The target was a bacterial P-type Cu(+) transporter.

Target sequence: MAQTIELNITGMTCDHCVNAVTAALKGVPGVQEAVVSLAEKAARITGENLDPAKLIEAVKEEGYEAALP

Starting minibinder sequence: SRAALEAELDRVRQPAAERTGAFRARLNAMMAAMLPALARELERLGIRDQGEIERYQNRIEDMFDAMKEEKREELERELRRPLERVRRRFRQ

Modelled complex:
Amino acid sequence: MAQTIELNITGMTCDHCVNAVTAALKGVPGVQEAVVSLAEKAARITGENLDPAKLIEAVKEEGYEAALP
Amino acid sequence: SRAALEAELDRVRQPAAERTGAFRARLNAMMAAMLPALARELERLGIRDQGEIERYQNRIEDMFDAMKEEKREELERELRRPLERVRRRFRQ
């Protein structure tokens, strides 16, 4: 069953940052698609068996802040 | 069980993951300050071609990426033995 999870992300200021966060999210098990928006300061993650805590940890490990809306 | 193994591996990794995030947050903040400042200084020196400015900025970004990778490798080396001990405990 596919899930969609949205995260608010603080600290992204450039395209370089967006690419790093996108790659980090795609590395989390179960993620099929991750779309990161600099303008919205948010990410939309689609996948199966997604763990929101793992997604948040991946973003924090890149040096940004993340939270559920 | 596999779930128990994964939970213990995650517990061992957590301090290093927190250190990684803190380190990268500091580098991200430095880069966010440096890139606009570099662009302003290049323009003051008469370099106004955006492609040329971006090439200088990309070199700074590459430097920060290299620093992040070096730290990742250092932390990976620190975790090797603790993670092996956990895996050994669950093999029997």

All structures, and all verdicts on whether a mutation strengthened, weakened or preserved binding, were computed rather than measured.

The first design introduced Ala29Arg in the binder's helix 1, where the alanine had no steady contact with the target. The variant's predicted affinity sank below that of the starting design, which remained the running best. No reliable bound structure emerged, and the contacts do not explain the loss.

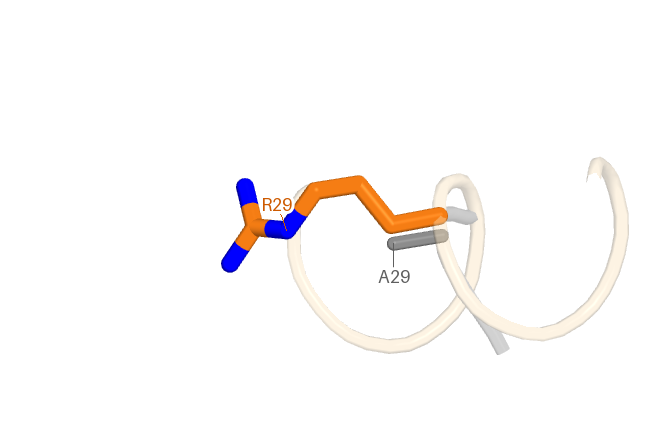
Ala29Arg, with the old side chain in gray and the new one in orange; target residues, blue in these close-ups, are too distant to be drawn here. Here and below, any dashes link polar atoms that lie close in one sampled model; only those that persist from model to model count as bonds in the text.

Asp10Glu+Asn28Val changed two helix 1 residues. Asp10 formed a salt bridge with target Lys54, while Asn28 hydrogen-bonded to the backbone of target Glu62 and both hydrogen-bonded to and rested against target Tyr64. This variant was predicted to bind far less strongly than the running best, and its position on the target was uncertain. Glutamate keeps aspartate's charge, whereas a valine side chain cannot hydrogen-bond, so position 28 was the likelier cause, although the pair did not separate the effects.

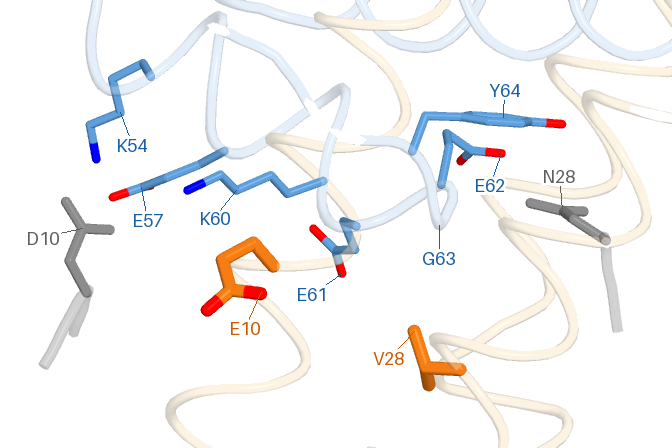
Asp10Glu+Asn28Val, laid onto the earlier design's pose, with target residues including Lys54, Glu62 and Tyr64.

Gln50Arg replaced a helix 2 glutamine that had no lasting contact with the target. Predicted affinity was roughly retained, and the running best stayed unchanged. The arginine found no partner either, which probably explains why the added charge mattered little.

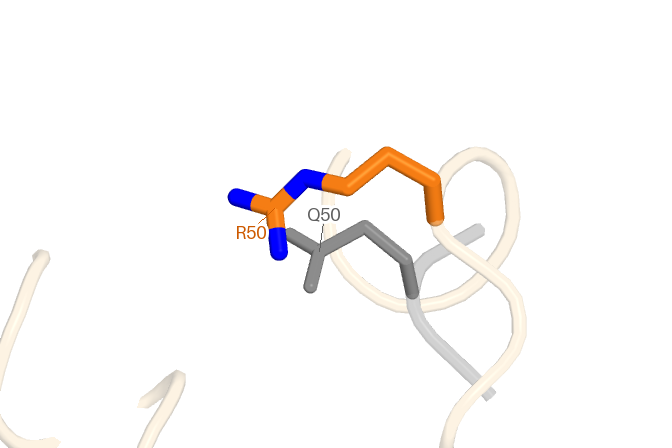
Gln50Arg, with no target residue near enough to be drawn.

Glu61Asn altered the binder's Glu61, a helix 2 residue that lay against target His16. The binder bearing it was predicted to underperform the running best. The complex could not be modelled with confidence, but the shorter asparagine may have offered the histidine ring less surface to rest on.

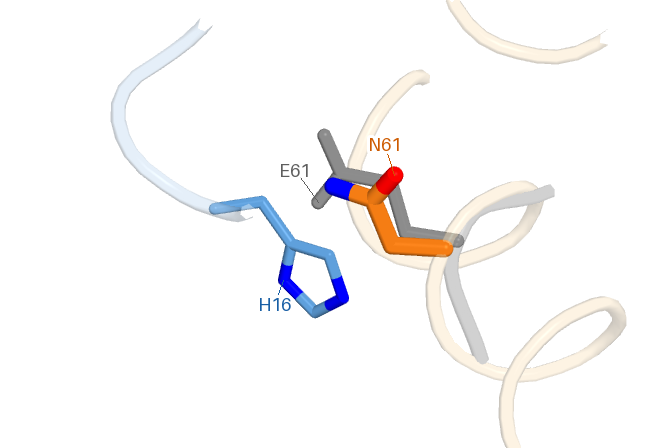
The binder's Glu61Asn beside target His16.

Tyr56Ala+Glu61Phe changed that same neighbor of target His16, along with a helix 2 tyrosine that made no steady target contact. The variant's computed affinity rose far above the running best, and both mutations were carried forward. Phe61 packed against His16, and binder Leu35 gained a contact with target Cys14. A flat, nonpolar ring plausibly suits the face of a histidine better than a carboxylate does, and it is easier to remove from water. Neither mutation was made alone, however, so Tyr56Ala may share the credit.

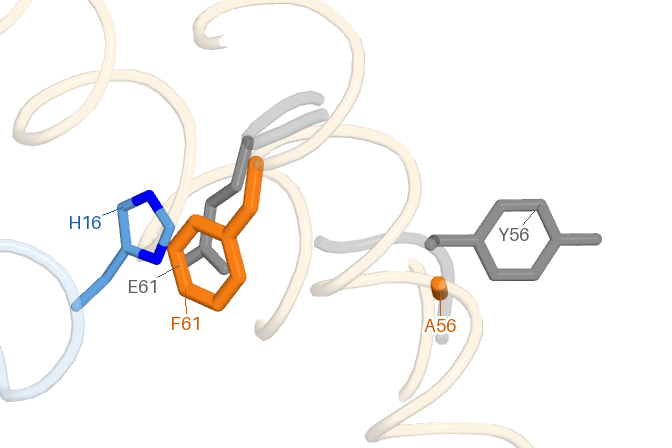
Tyr56Ala+Glu61Phe, shown with target His16.

Asn28Gln lengthened the helix 1 side chain that hydrogen-bonded to target Tyr64 and the backbone of target Glu62. The variant was expected to bind much less strongly than the running best, and it had no dependable docked structure. Glutamine carries the same amide as asparagine, just one methylene farther out. The result suggests that this site needs the amide at a particular distance, since a backbone partner has little freedom to move.

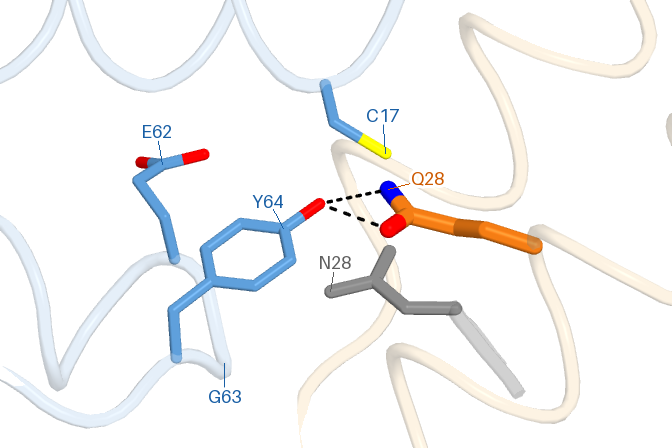
Asn28Gln among target Cys17, Glu62, Gly63 and Tyr64.

Arg24Lys+Phe61Arg involved both helices. Arg24, in helix 1, lay against target Glu62 and formed a salt bridge with it, while Phe61 contacted target His16. Predicted affinity was greatly diminished versus the running best, and the binding geometry was left unresolved. Lysine preserves the positive charge at 24, whereas arginine at 61 trades an aromatic ring for a flexible, charged chain. The latter is the larger chemical change, but either could have contributed.

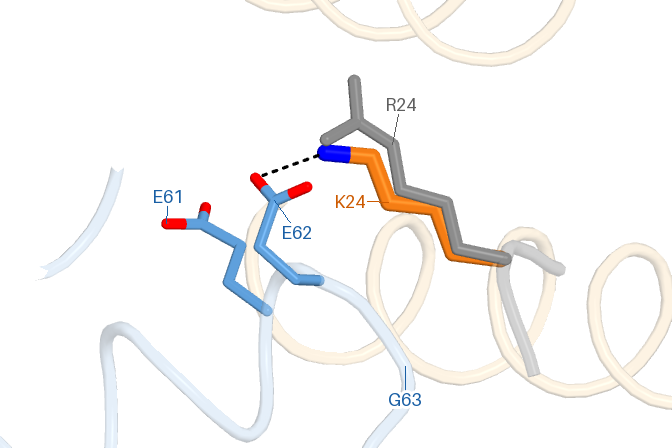
Arg24Lys near target Glu61, Glu62 and Gly63.

Met31Ser shortened the helix 1 methionine that also leaned on target His16. In the predictions, the binder bearing it fell far short of the running best. No trustworthy arrangement of the complex was obtained. A small, polar serine probably could not replace the long, nonpolar surface that methionine presented to the histidine.

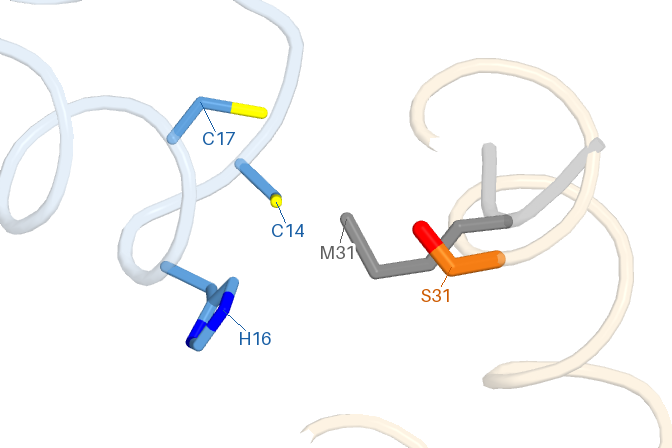
Met31Ser with target Cys14, His16 and Cys17.

Gly21Tyr+Leu35Tyr placed two tyrosines in helix 1. Gly21 only grazed target Lys60, Glu61 and Gly63, and Leu35 rested on target Cys14. The variant's predicted affinity dropped far below the running best, with no clear placement on the target. A bulky ring could have crowded either site, particularly where glycine, which lacks a side chain, already came within reach of the target.

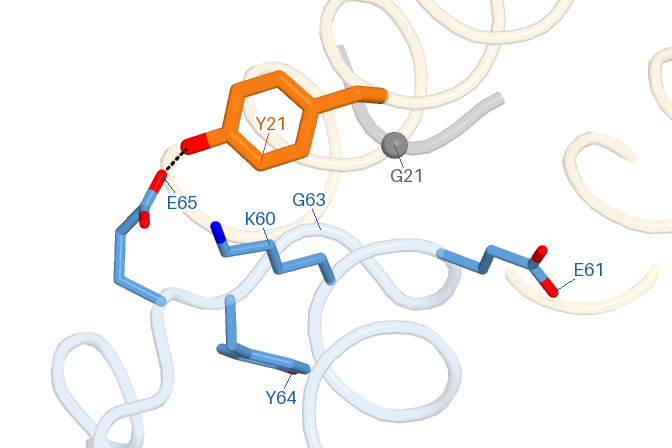
Gly21Tyr facing target Lys60, Glu61, Gly63, Tyr64 and Glu65.

Gly21Arg changed only that glycine, with its light touch on target Lys60, Glu61 and Gly63. The variant was computed to bind far more weakly than the running best. Arg21 pressed against target Lys60, and binder Thr20 lost its contact with target Glu61. A side chain here may keep helix 1 from settling close to the target, and arginine also brought a positive charge near a lysine.

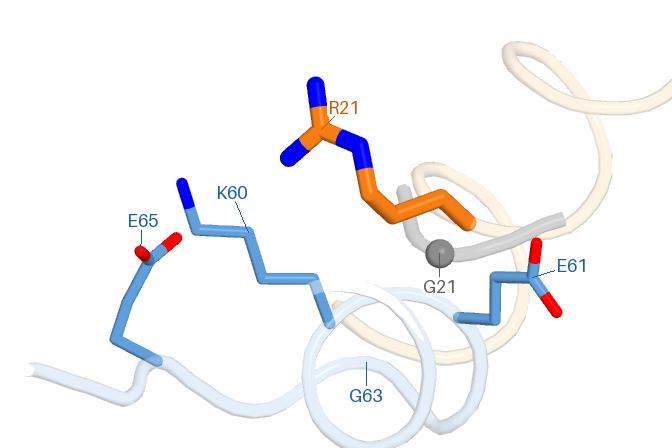
Gly21Arg with target Lys60, Glu61, Gly63 and Glu65.

Arg24Asn exchanged the helix 1 arginine, which packed and paired with target Glu62, for a short, neutral amide. Predicted affinity improved, and this design became the running best. Asn24 still lay against Glu62 and now hydrogen-bonded to the backbone of target Glu61. Binder Asn28 gained a hydrogen bond to the backbone of target Gly63, while binder Lys68 formed a salt bridge with target Glu62 and a hydrogen bond to its backbone. The smaller residue may have allowed a closer fit where the target's helix ends and exposes backbone groups.

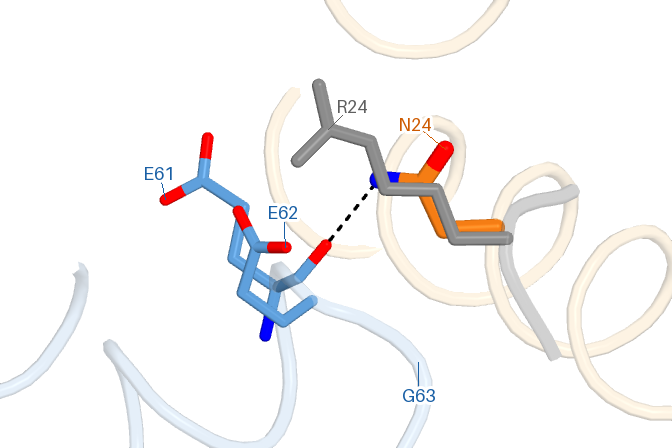
Arg24Asn alongside target Glu61, Glu62 and Gly63.

Gly21Asn+Arg72Val replaced the glycine that skimmed target Lys60, Glu61 and Gly63, together with a helix 2 arginine salt-bridged to target Glu62. The binder bearing this pair was predicted to underperform the running best by a wide margin. Asn21 contacted target Lys60 and Val72 contacted target Glu61, but binder Asp10 lost its salt bridge to Lys54. Binder Asp65 also lost its hydrogen bond to target His16 and sat close to the like charge of target Glu62. Crowding at 21 would fit the tyrosine and arginine results there, though removing a positive charge from among these acidic groups may also have hurt.

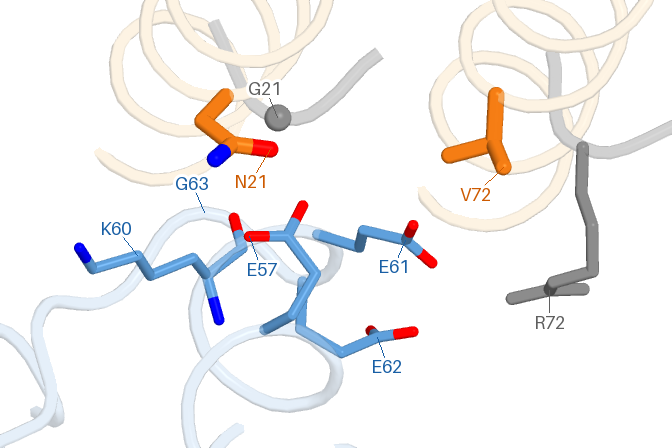
Gly21Asn+Arg72Val with target Glu57, Lys60, Glu61, Glu62 and Gly63.

Phe61Trp+Leu75Tyr enlarged two helix 2 residues. In the running best, Phe61 lay against both Cys14 and His16 of the target, and Leu75 just brushed target Glu61. The variant's modelled affinity fell far below the running best. Trp61 kept the contact with His16 but not Cys14, and Tyr75 had no steady partner. Binder Met31 came away from His16, and binder Lys68 lost its bonds to Glu62. The larger indole ring may have disturbed the fit around the histidine, although Tyr75 could share responsibility.

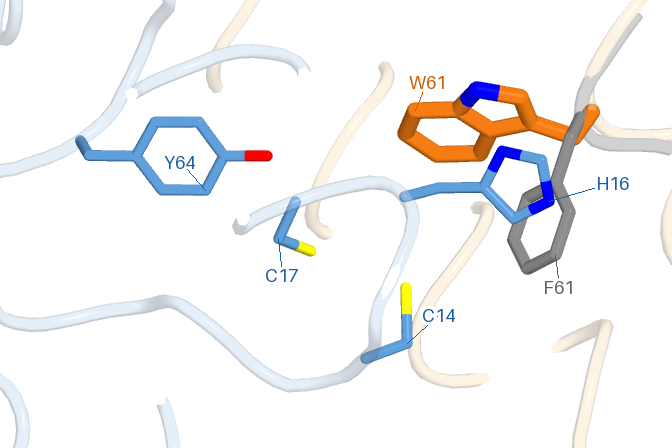
Phe61Trp among target Cys14, His16, Cys17 and Tyr64.

Phe61His put a smaller, more polar ring at the position touching target Cys14 and His16. This variant was predicted to bind less strongly than the running best. His61 retained only the His16 contact, while binder Met31 lost its packing against that histidine and binder Lys68 its salt bridge to Glu62. As a single mutation, this supported a role for phenylalanine itself, probably through its size and nonpolar character as well as its flat shape.

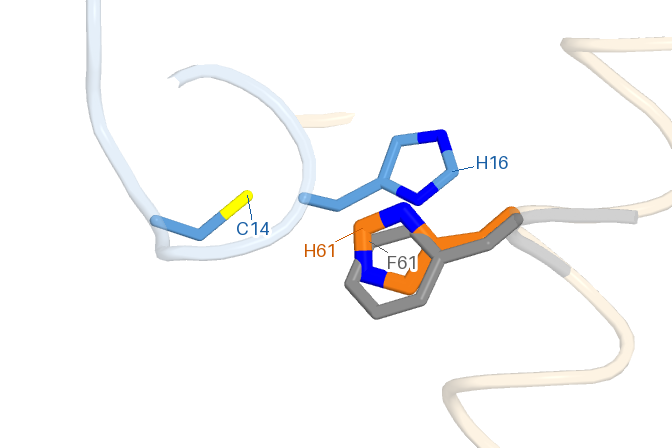
Phe61His next to target Cys14 and His16.

Met31Glu+Asp65Phe changed two other partners of target His16: Met31 packed against it from helix 1, and Asp65 hydrogen-bonded to it from helix 2. Computed affinity was sharply diminished versus the running best. Neither new residue held a steady target contact, and binder Lys68 lost its hydrogen bond to the Glu62 backbone. The histidine seemed to prefer a nonpolar neighbor at 31 and a polar one at 65, an arrangement this pair reversed, though the share due to Asp65Phe was not isolated.

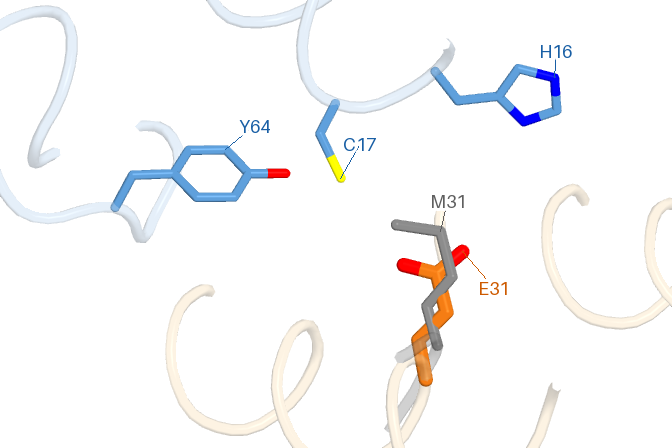
Met31Glu with target His16, Cys17 and Tyr64.

Thr20Lys+Glu73Arg replaced a helix 1 threonine that by then only lightly touched target Glu61, and a helix 2 glutamate with no steady target contact. The binder bearing both was predicted to outperform the running best and took its place. Lys20 formed a salt bridge with target Glu61, Arg73 found no lasting partner, and binder Lys68 lost its bonds to Glu62. The new charge pair is the most direct explanation, but both mutations made the binder more positive, and either could have helped near this acidic stretch of the target.

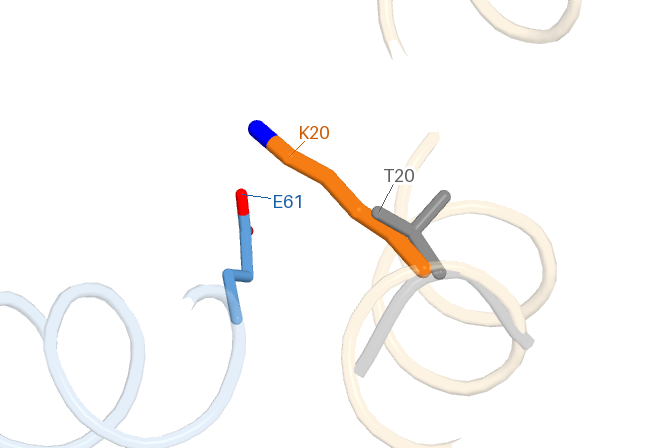
Thr20Lys beside target Glu61.

That design was the best overall, with predicted binding far stronger than that of the start. It carried Thr20Lys+Arg24Asn+Tyr56Ala+Glu61Phe+Glu73Arg.

Final sequence: SRAALEAELDRVRQPAAERKGAFNARLNAMMAAMLPALARELERLGIRDQGEIERAQNRIFDMFDAMKEEKRRELERELRRPLERVRRRFRQ

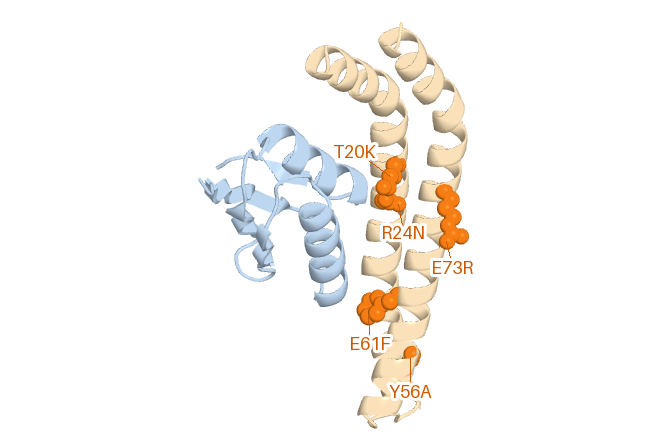
The whole final complex, with the target in pale blue, the binder in pale orange and the side chains that differ from the start as orange spheres.

Taken together, the predictions favored a binder that engaged two patches. At the first, target Glu61 through Tyr64, they favored short amides able to hydrogen-bond to the backbone: binder Asn24 and Asn28, the latter also engaging Tyr64. Small residues accompanied this close approach, with glycine at binder position 21, Ala17 against target Glu61 and Ala25 against target Gly63. Complementary charges lay nearby, pairing binder Lys20 with target Glu61 and binder Asp10 with target Lys54, although neither was tested alone. At the second patch, target His16, the favored arrangement was nonpolar packing from binder Met31 and Phe61, with a hydrogen bond from Asp65.

The predictions argued against adding bulk at binder position 21, lengthening or removing the amide at 28, and putting a polar residue at 31 or 61. A larger ring at 61 and the loss of Arg72 also warranted caution, though each was seen only alongside another mutation.